# Changing an antibody's interface with an Rhs element Vgr protein

Our target was the Rhs element Vgr protein from Cytophagales: MEVGPGSTLILSEQAKKKPALYIGPGAQLVVKKGGTLELQPHTKVTIAGQLIVEEGAHFDRSPLAEVQQLGTDKLRAK

We began with this antibody Fv, its heavy (H:) and light (L:) chains each numbered sequentially: VH: QVQLQESGAEVMKPGASVKISCKATGYIFTRHYMEWVKQRPGHGLEWIGEIDPKRQKAYYNEKFKGKATFTADTSSNTAYMQLSSLTSEDSAVYYCARLWLTTFYWGQGTTLTVSS VL: DIELTQSPATLSVTPGDSVSLSCRASQSLNNNLHWYQQKSHESPRLLIKYASTLASGIPSRFSGSGSGTDFTLSINSVETEDFGMYFCQQMNPLSVTFGGGTKLEIK

The predicted pose of the binder on its target:
Amino acid sequence: MEVGPGSTLILSEQAKKKPALYIGPGAQLVVKKGGTLELQPHTKVTIAGQLIVEEGAHFDRSPLAEVQQLGTDKLRAK
Amino acid sequence: QVQLQESGAEVMKPGASVKISCKATGYIFTRHYMEWVKQRPGHGLEWIGEIDPKRQKAYYNEKFKGKATFTADTSSNTAYMQLSSLTSEDSAVYYCARLWLTTFYWGQGTTLTVSS
Amino acid sequence: DIELTQSPATLSVTPGDSVSLSCRASQSLNNNLHWYQQKSHESPRLLIKYASTLASGIPSRFSGSGSGTDFTLSINSVETEDFGMYFCQQMNPLSVTFGGGTKLEIK
Repeated sequence: MEVGPGSTLILSEQAKKKPALYIGPGAQLVVKKGGTLELQPHTKVTIAGQLIVEEGAHFDRSPLAEVQQLGTDKLRAK
Repeated sequence: QVQLQESGAEVMKPGASVKISCKATGYIFTRHYMEWVKQRPGHGLEWIGEIDPKRQKAYYNEKFKGKATFTADTSSNTAYMQLSSLTSEDSAVYYCARLWLTTFYWGQGTTLTVSS
Repeated sequence: DIELTQSPATLSVTPGDSVSLSCRASQSLNNNLHWYQQKSHESPRLLIKYASTLASGIPSRFSGSGSGTDFTLSINSVETEDFGMYFCQQMNPLSVTFGGGTKLEIK
């Protein structure tokens, strides 16, 4: 799955249920140059596969957004 | 090179208010939350809260609600923290910080001394 | 809120000694525990992320272990530049919390 140029994926704190994203084993989420991934407060991402932030991509993360890595080097910037 | 430049040290009397600034350079100010952290000798580090400069929305540690107020000026890329009704317990070093991935980039700290 | 309890409060050692610093969480963090070093008059510096991953530029004499509620920072053969404060830290949807710190000082 990719977040491409001019596209934005938001895990929003305003959702009725606490938003969560799971990136399964062997899967990856790539935030491409010009793309944006935003993690608002009170949200959670669990990374069993890979979350990749490419050069020129935007990763807007609150420390109140939990990012759980299941293993090593699951969240990477290029 | 991300840089967070805080305002200079302050000496204040009890009951006063103070406003600490944090000027950001080296990144897009509106794309990152700005954190505020208090450090007193013997009490370690305490997270005060954060502001989303894009939405002008602040989030506070419950312990600091009513004590701290955050604002951000997107025209000058500067975040502000106001501390009200100062007491000796407010004497501390205050850091602004910005999270990238798992790493905080810290300001140099602002020393606040509250004495009668 | 999650509480992080560090022990001991102070370690007095001679350069060349190996040491372990403890951080205990009031509830499970899985591996979401990070370690910072703070030298006198400096801002904190990340040492270990996600319990056991060495941060960029950090010497290999530092290592981290543990998961759940019990975490350890180890320094193999302490060097003079290692003296200072060490904090564990967590980030979750409710709060950012730091431990009370362990002071590593020369004996």

Every structure and every shift in binding here was computed, and none was confirmed by measurement.

## The heavy chain around target Pro63

Trial 1, H:Y33D + H:E50G + L:L29R, was likely a large setback. H:Tyr33 had rested against target Pro41, Arg61 and Ser62, H:Glu50 had hydrogen-bonded to Ser62, and L:Leu29 had grazed Gln68. Losing the ring may have hurt, but the variant could not be placed reliably, so we could not blame any one change. The starting design remained our baseline.

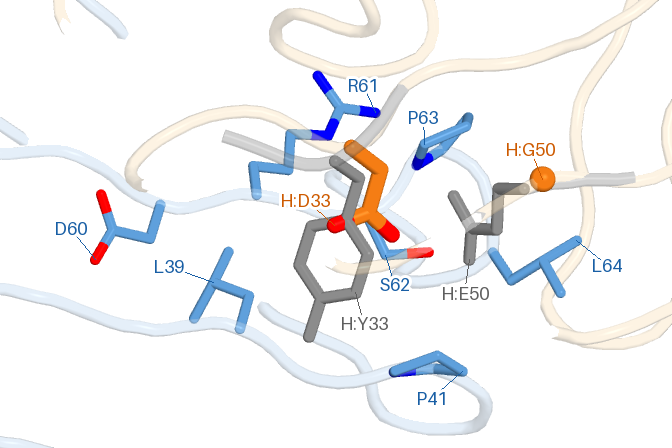
H:Y33D and H:E50G are laid onto the earlier pose near target Pro41, Arg61 and Ser62, with old side chains gray, new ones orange and target residues blue. Here and below, any dashes link polar atoms that lie close in one sampled model; the text counts only contacts that most of the models share.

In trial 2, H:E35R + H:L99E + L:S95K yielded a much looser predicted binder. H:Glu35 and H:Leu99 had both touched target Pro63, the leucine also met Arg61, and L:Ser95 had brushed Leu64. Again no trustworthy pose emerged. Perhaps the space around the proline's nonpolar ring could not accommodate a long arginine and a new carboxylate.

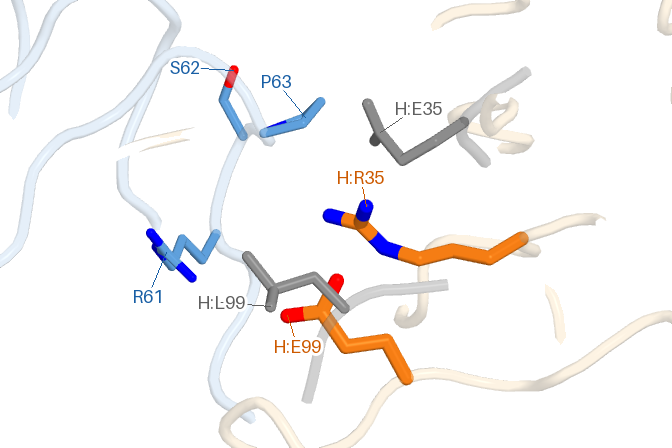
H:L99E and H:E35R appear beside target Arg61, Ser62 and Pro63.

With H:E50I, trial 3, predicted affinity stayed about level. A hydrogen bond to target Ser62 gave way to nonpolar contact with Pro63 and Leu64, while H:Glu35 and L:Val96 let go of Pro63. It looked like an even trade, and the baseline kept its glutamate.

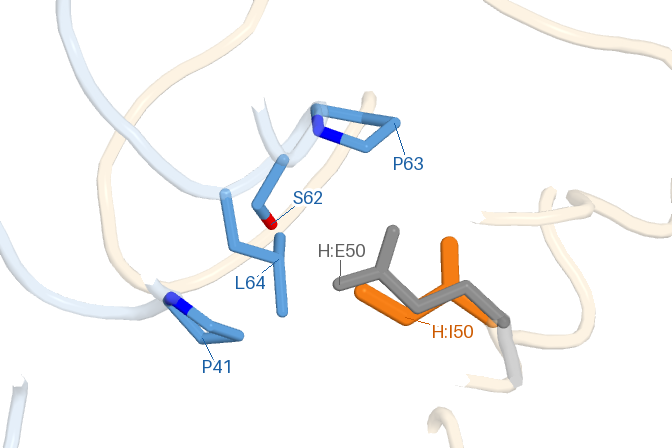
H:E50I is shown with target Ser62, Pro63 and Leu64.

In trial 4, the H:L99P variant's modelled binding fell below the baseline's. Leucine, in the third heavy-chain loop, had reached both target Arg61 and Pro63, whereas proline reached only Pro63. H:Arg31 also switched its hydrogen bond from target Thr36 to His58. Proline's shorter reach or constrained backbone may have been the cost.

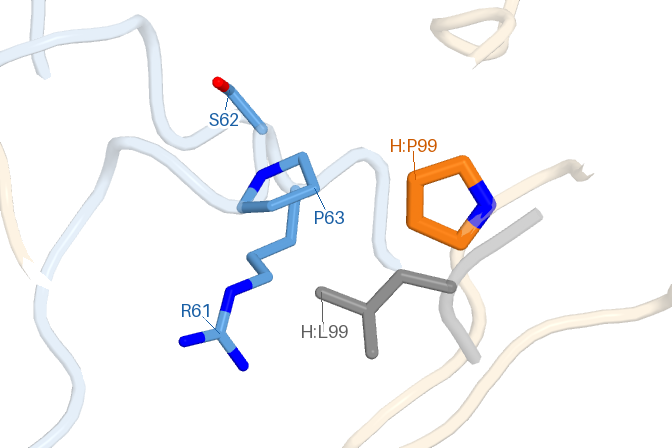
H:L99P sits alongside target Arg61, Ser62 and Pro63.

## The nonpolar strands around target Phe59

Trial 5 brought H:L101M, and the complex was predicted to bind more tightly than the baseline. Leucine had lain against target Phe59, Leu75 and Ala77, with a backbone hydrogen bond to Arg61. Methionine kept all of that and added Val53 and Arg76. Its longer, flexible side chain apparently covered this largely nonpolar patch better, outweighing the hydrogen bonds that L:Asn31 and L:Asn32 lost to target Gln68. This became the baseline.

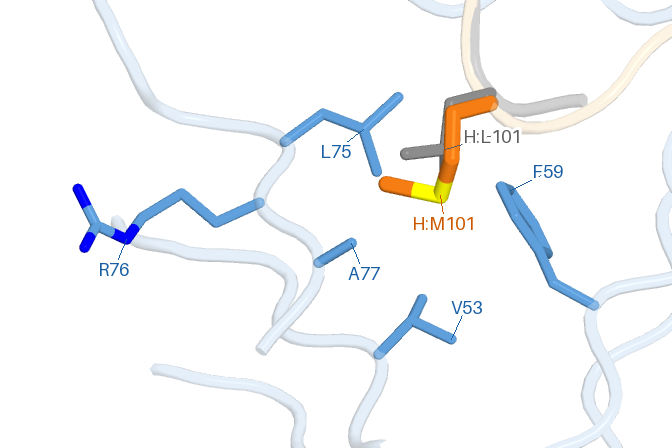
H:L101M faces target Val53, Phe59, Leu75, Arg76 and Ala77.

## The light-chain loops

In trial 6, the binder bearing L:T53E + L:P93S + L:L94D outperformed the baseline in the prediction. Let's take the third loop first. L:Pro93 had leaned on target Glu66, and L:Leu94 had hardly met Leu64. Now L:Ser93 hydrogen-bonded to target Lys18 and, through its backbone, to His42 and Glu66, while L:Asp94 formed a salt bridge with Lys18.

In the second loop, L:Thr53 had only skimmed target Asp73. Glutamate reached Thr72 and hydrogen-bonded to Gln69 and the Asp73 backbone, despite that aspartate's like charge. L:Asn31 also regained its bond to target Gln68. Polar side chains seemed to suit these polar surroundings, though the credit belonged to the set. All three changes were carried forward.

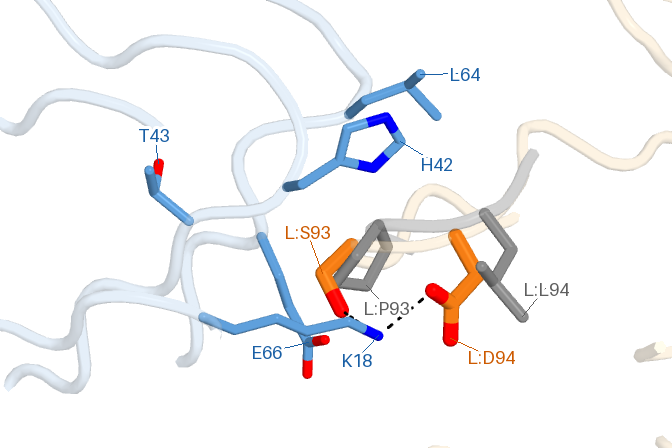
L:P93S and L:L94D are drawn with target Lys18, His42, Leu64 and Glu66.

Trial 7, L:M91V, was likely a step backward. Valine still touched target Pro63, as methionine had, but its neighbors suffered. L:Asn31 and L:Asn32 lost bonds to the target backbone at Gly71 and Val67, and L:Asn92 left Glu66. The shorter, branched side chain may have altered how the light chain settled.

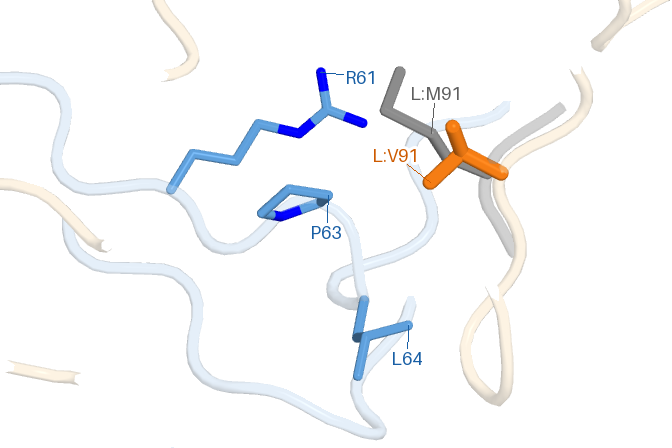
L:M91V appears near target Arg61, Pro63 and Leu64.

Applied in trial 8, H:M101L + L:E53T + L:D94L gave a far weaker binder in the computation. These reversions left L:Ser93 as the only difference from the start. H:Leu101 no longer reached target Val53 or Arg76, L:Thr53 lost the bonds to Gln69 and Asp73, and L:Leu94 could not pair with Lys18. So the serine alone evidently could not sustain the earlier gains.

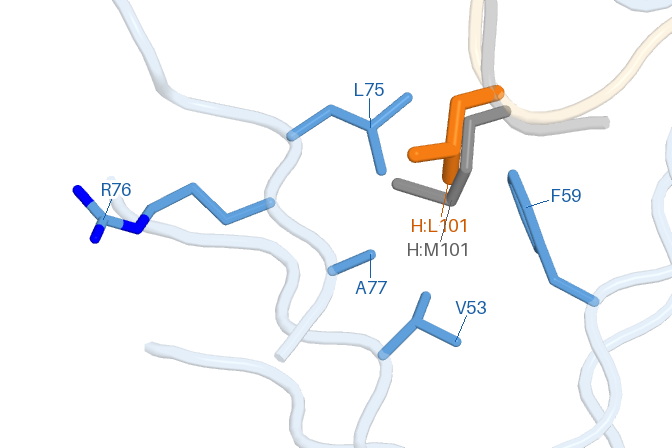
H:M101L is shown against target Val53, Phe59, Leu75, Arg76 and Ala77.

For L:Y50N, trial 9, predicted affinity dropped below the baseline. Tyrosine had lain along target Val67 and Gln69 and hydrogen-bonded to the Val67 backbone, while asparagine scarcely reached Gln69. The bond from L:Glu53 to target Gln69 and the bridge from L:Asp94 to Lys18 also disappeared. Polarity without the ring's reach seemed insufficient.

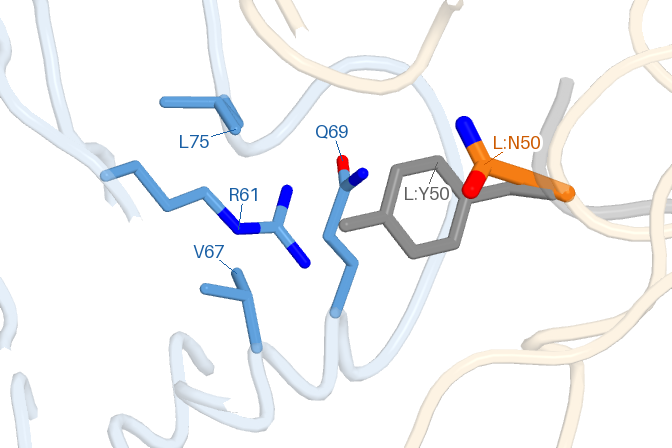
L:Y50N lies near target Val67, Gln69 and Leu75.

In trial 10, the L:V96W variant's computed binding fell far short of the baseline's. Both side chains contacted target Pro63. With tryptophan, the heavy chain picked up contacts at target Asp60 and Leu64, but the first light-chain loop lost contacts with Gln68 and Gly71. The added bulk plausibly shifted the target away from that loop.

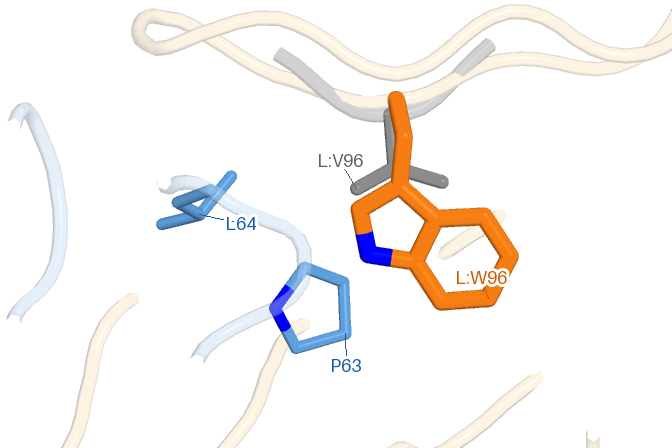
L:V96W is drawn beside target Pro63 and Leu64.

With L:M91F, trial 11, the complex was expected to hold together much less tightly. Phenylalanine gave up methionine's contact with target Pro63 and merely grazed Arg61, while L:Asn30 and L:Asn31 lost their hold on Gln68. A smaller residue and a bulkier one had now both fared worse here, suggesting that methionine's shape and flexibility mattered beyond its nonpolar character.

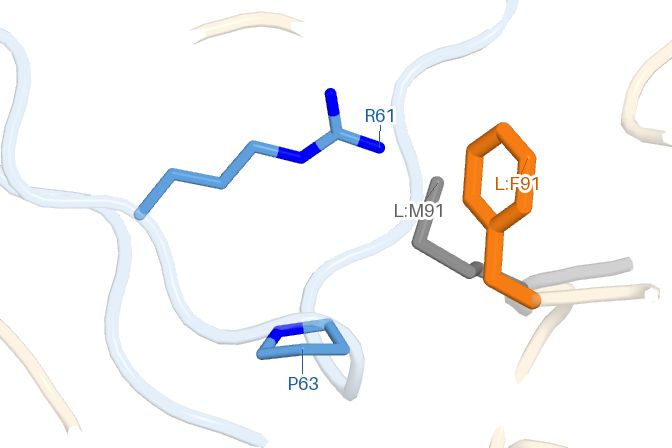
L:M91F appears with target Arg61 and Pro63.

## The third heavy-chain loop

In trial 12, the binder bearing H:T102M was predicted to perform much like the baseline. Threonine had sat at the fringe of target Arg61 and Leu75. Methionine made fuller contact with Leu75, but H:Phe104 came off target Pro63. The effects may have cancelled, and the change was not kept.

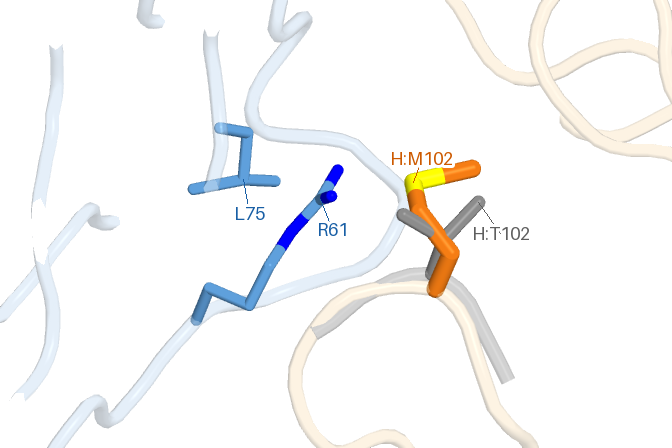
H:T102M is shown next to target Arg61 and Leu75.

Trial 13, H:W100Y + H:M101L + L:S93P, was likely a setback. H:Trp100 had pressed against target Val53 and Phe59, which the smaller tyrosine only brushed. H:Leu101 kept Phe59 and Leu75 but surrendered Val53, Arg76 and Ala77. L:Pro93 lost serine's bond to target Lys18, and the neighboring salt bridge went too. Thinner nonpolar coverage and lost polar pairing could each have contributed.

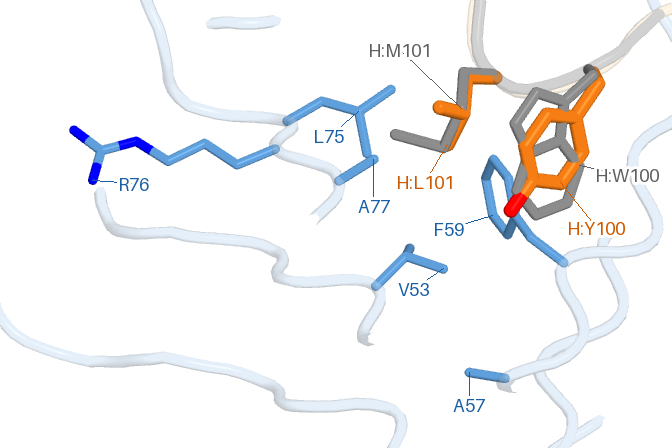
H:M101L and H:W100Y face target Val53, Phe59, Leu75 and Ala77.

## The target's stretch from Arg61 to Gly71

In trial 14, L:Y50V produced a looser modelled binder. Valine lost tyrosine's packing and hydrogen bond at target Val67 and made only glancing contact with Gln69. L:Glu53 again lost its bond to Gln69, although L:Asn30 and L:Asn32 gained bonds to Gln68. Taken with the asparagine result, this suggested that short side chains, polar or not, could not span the gap.

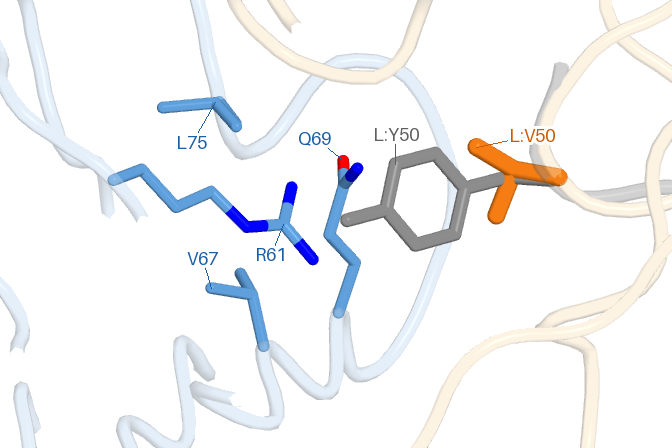
L:Y50V is drawn with target Val67, Gln69 and Leu75.

For H:Y33L + L:N31T + L:N32Y, trial 15, predicted affinity was greatly diminished. The changes removed the ring lying on target Pro41, Arg61 and Ser62, along with two asparagines that had bonded to Gln68 and the backbone of Val67, Gln69 and Gly71. Disturbing both chains' footholds may have been too much, but there was no dependable pose from which to read new contacts.

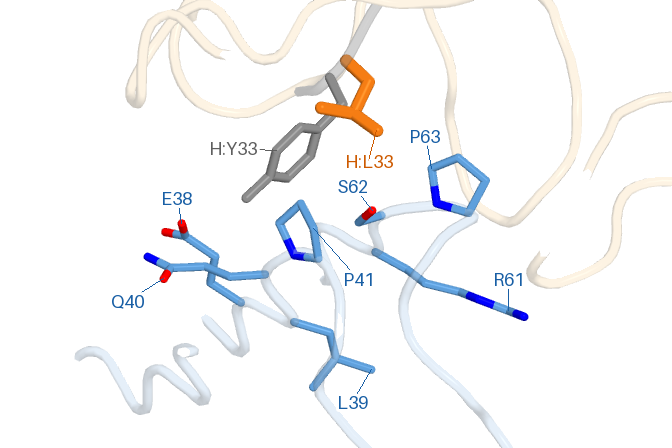
H:Y33L appears near target Pro41, Arg61 and Ser62.

## The whole interface

The best design carried H:L101M + L:T53E + L:P93S + L:L94D. Its interface was modelled with confidence, and it was predicted to bind far better than the start.

Here was its sequence: VH: QVQLQESGAEVMKPGASVKISCKATGYIFTRHYMEWVKQRPGHGLEWIGEIDPKRQKAYYNEKFKGKATFTADTSSNTAYMQLSSLTSEDSAVYYCARLWMTTFYWGQGTTLTVSS VL: DIELTQSPATLSVTPGDSVSLSCRASQSLNNNLHWYQQKSHESPRLLIKYASELASGIPSRFSGSGSGTDFTLSINSVETEDFGMYFCQQMNSDSVTFGGGTKLEIK

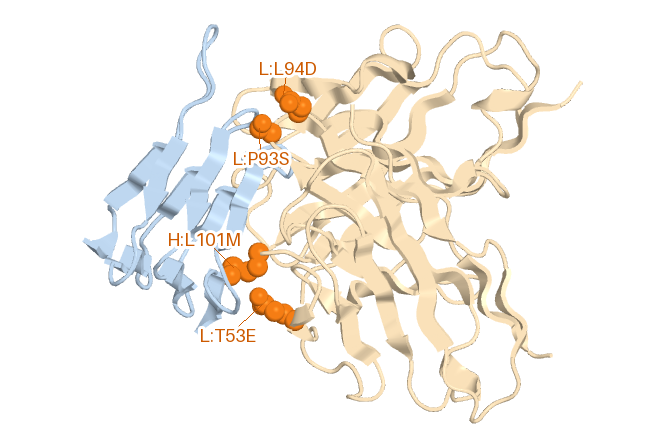
The final complex shows the target in pale blue and the binder in pale orange, with side chains that differ from the start as orange spheres.

So what did this target want? On its Val53, Phe59 and Leu75 patch, the predictions favored large nonpolar side chains: H:Trp100 and, most clearly, H:Met101. Around target Pro63 they favored the aliphatic fit of H:Leu99, L:Met91 and L:Val96. Along target Val67 to Gly71, they favored L:Tyr50's ring and hydroxyl, accompanied by hydrogen bonds from L:Asn31 and L:Asn32. As a group, they favored L:Glu53 facing target Gln69, with L:Ser93 and L:Asp94 facing Lys18.

The best design also retained aromatic H:Tyr33, never changed alone, and the untested salt bridges from H:Lys54 and H:Arg55 to target Glu38 and from H:Lys57 to Glu13. H:Glu50 and H:Thr102 each tolerated a nonpolar replacement without gain. The predictions argued against aromatic bulk at L:91 or L:96, valine at L:91, proline at H:99, short side chains at L:50 and, less certainly, new charges beside target Pro63.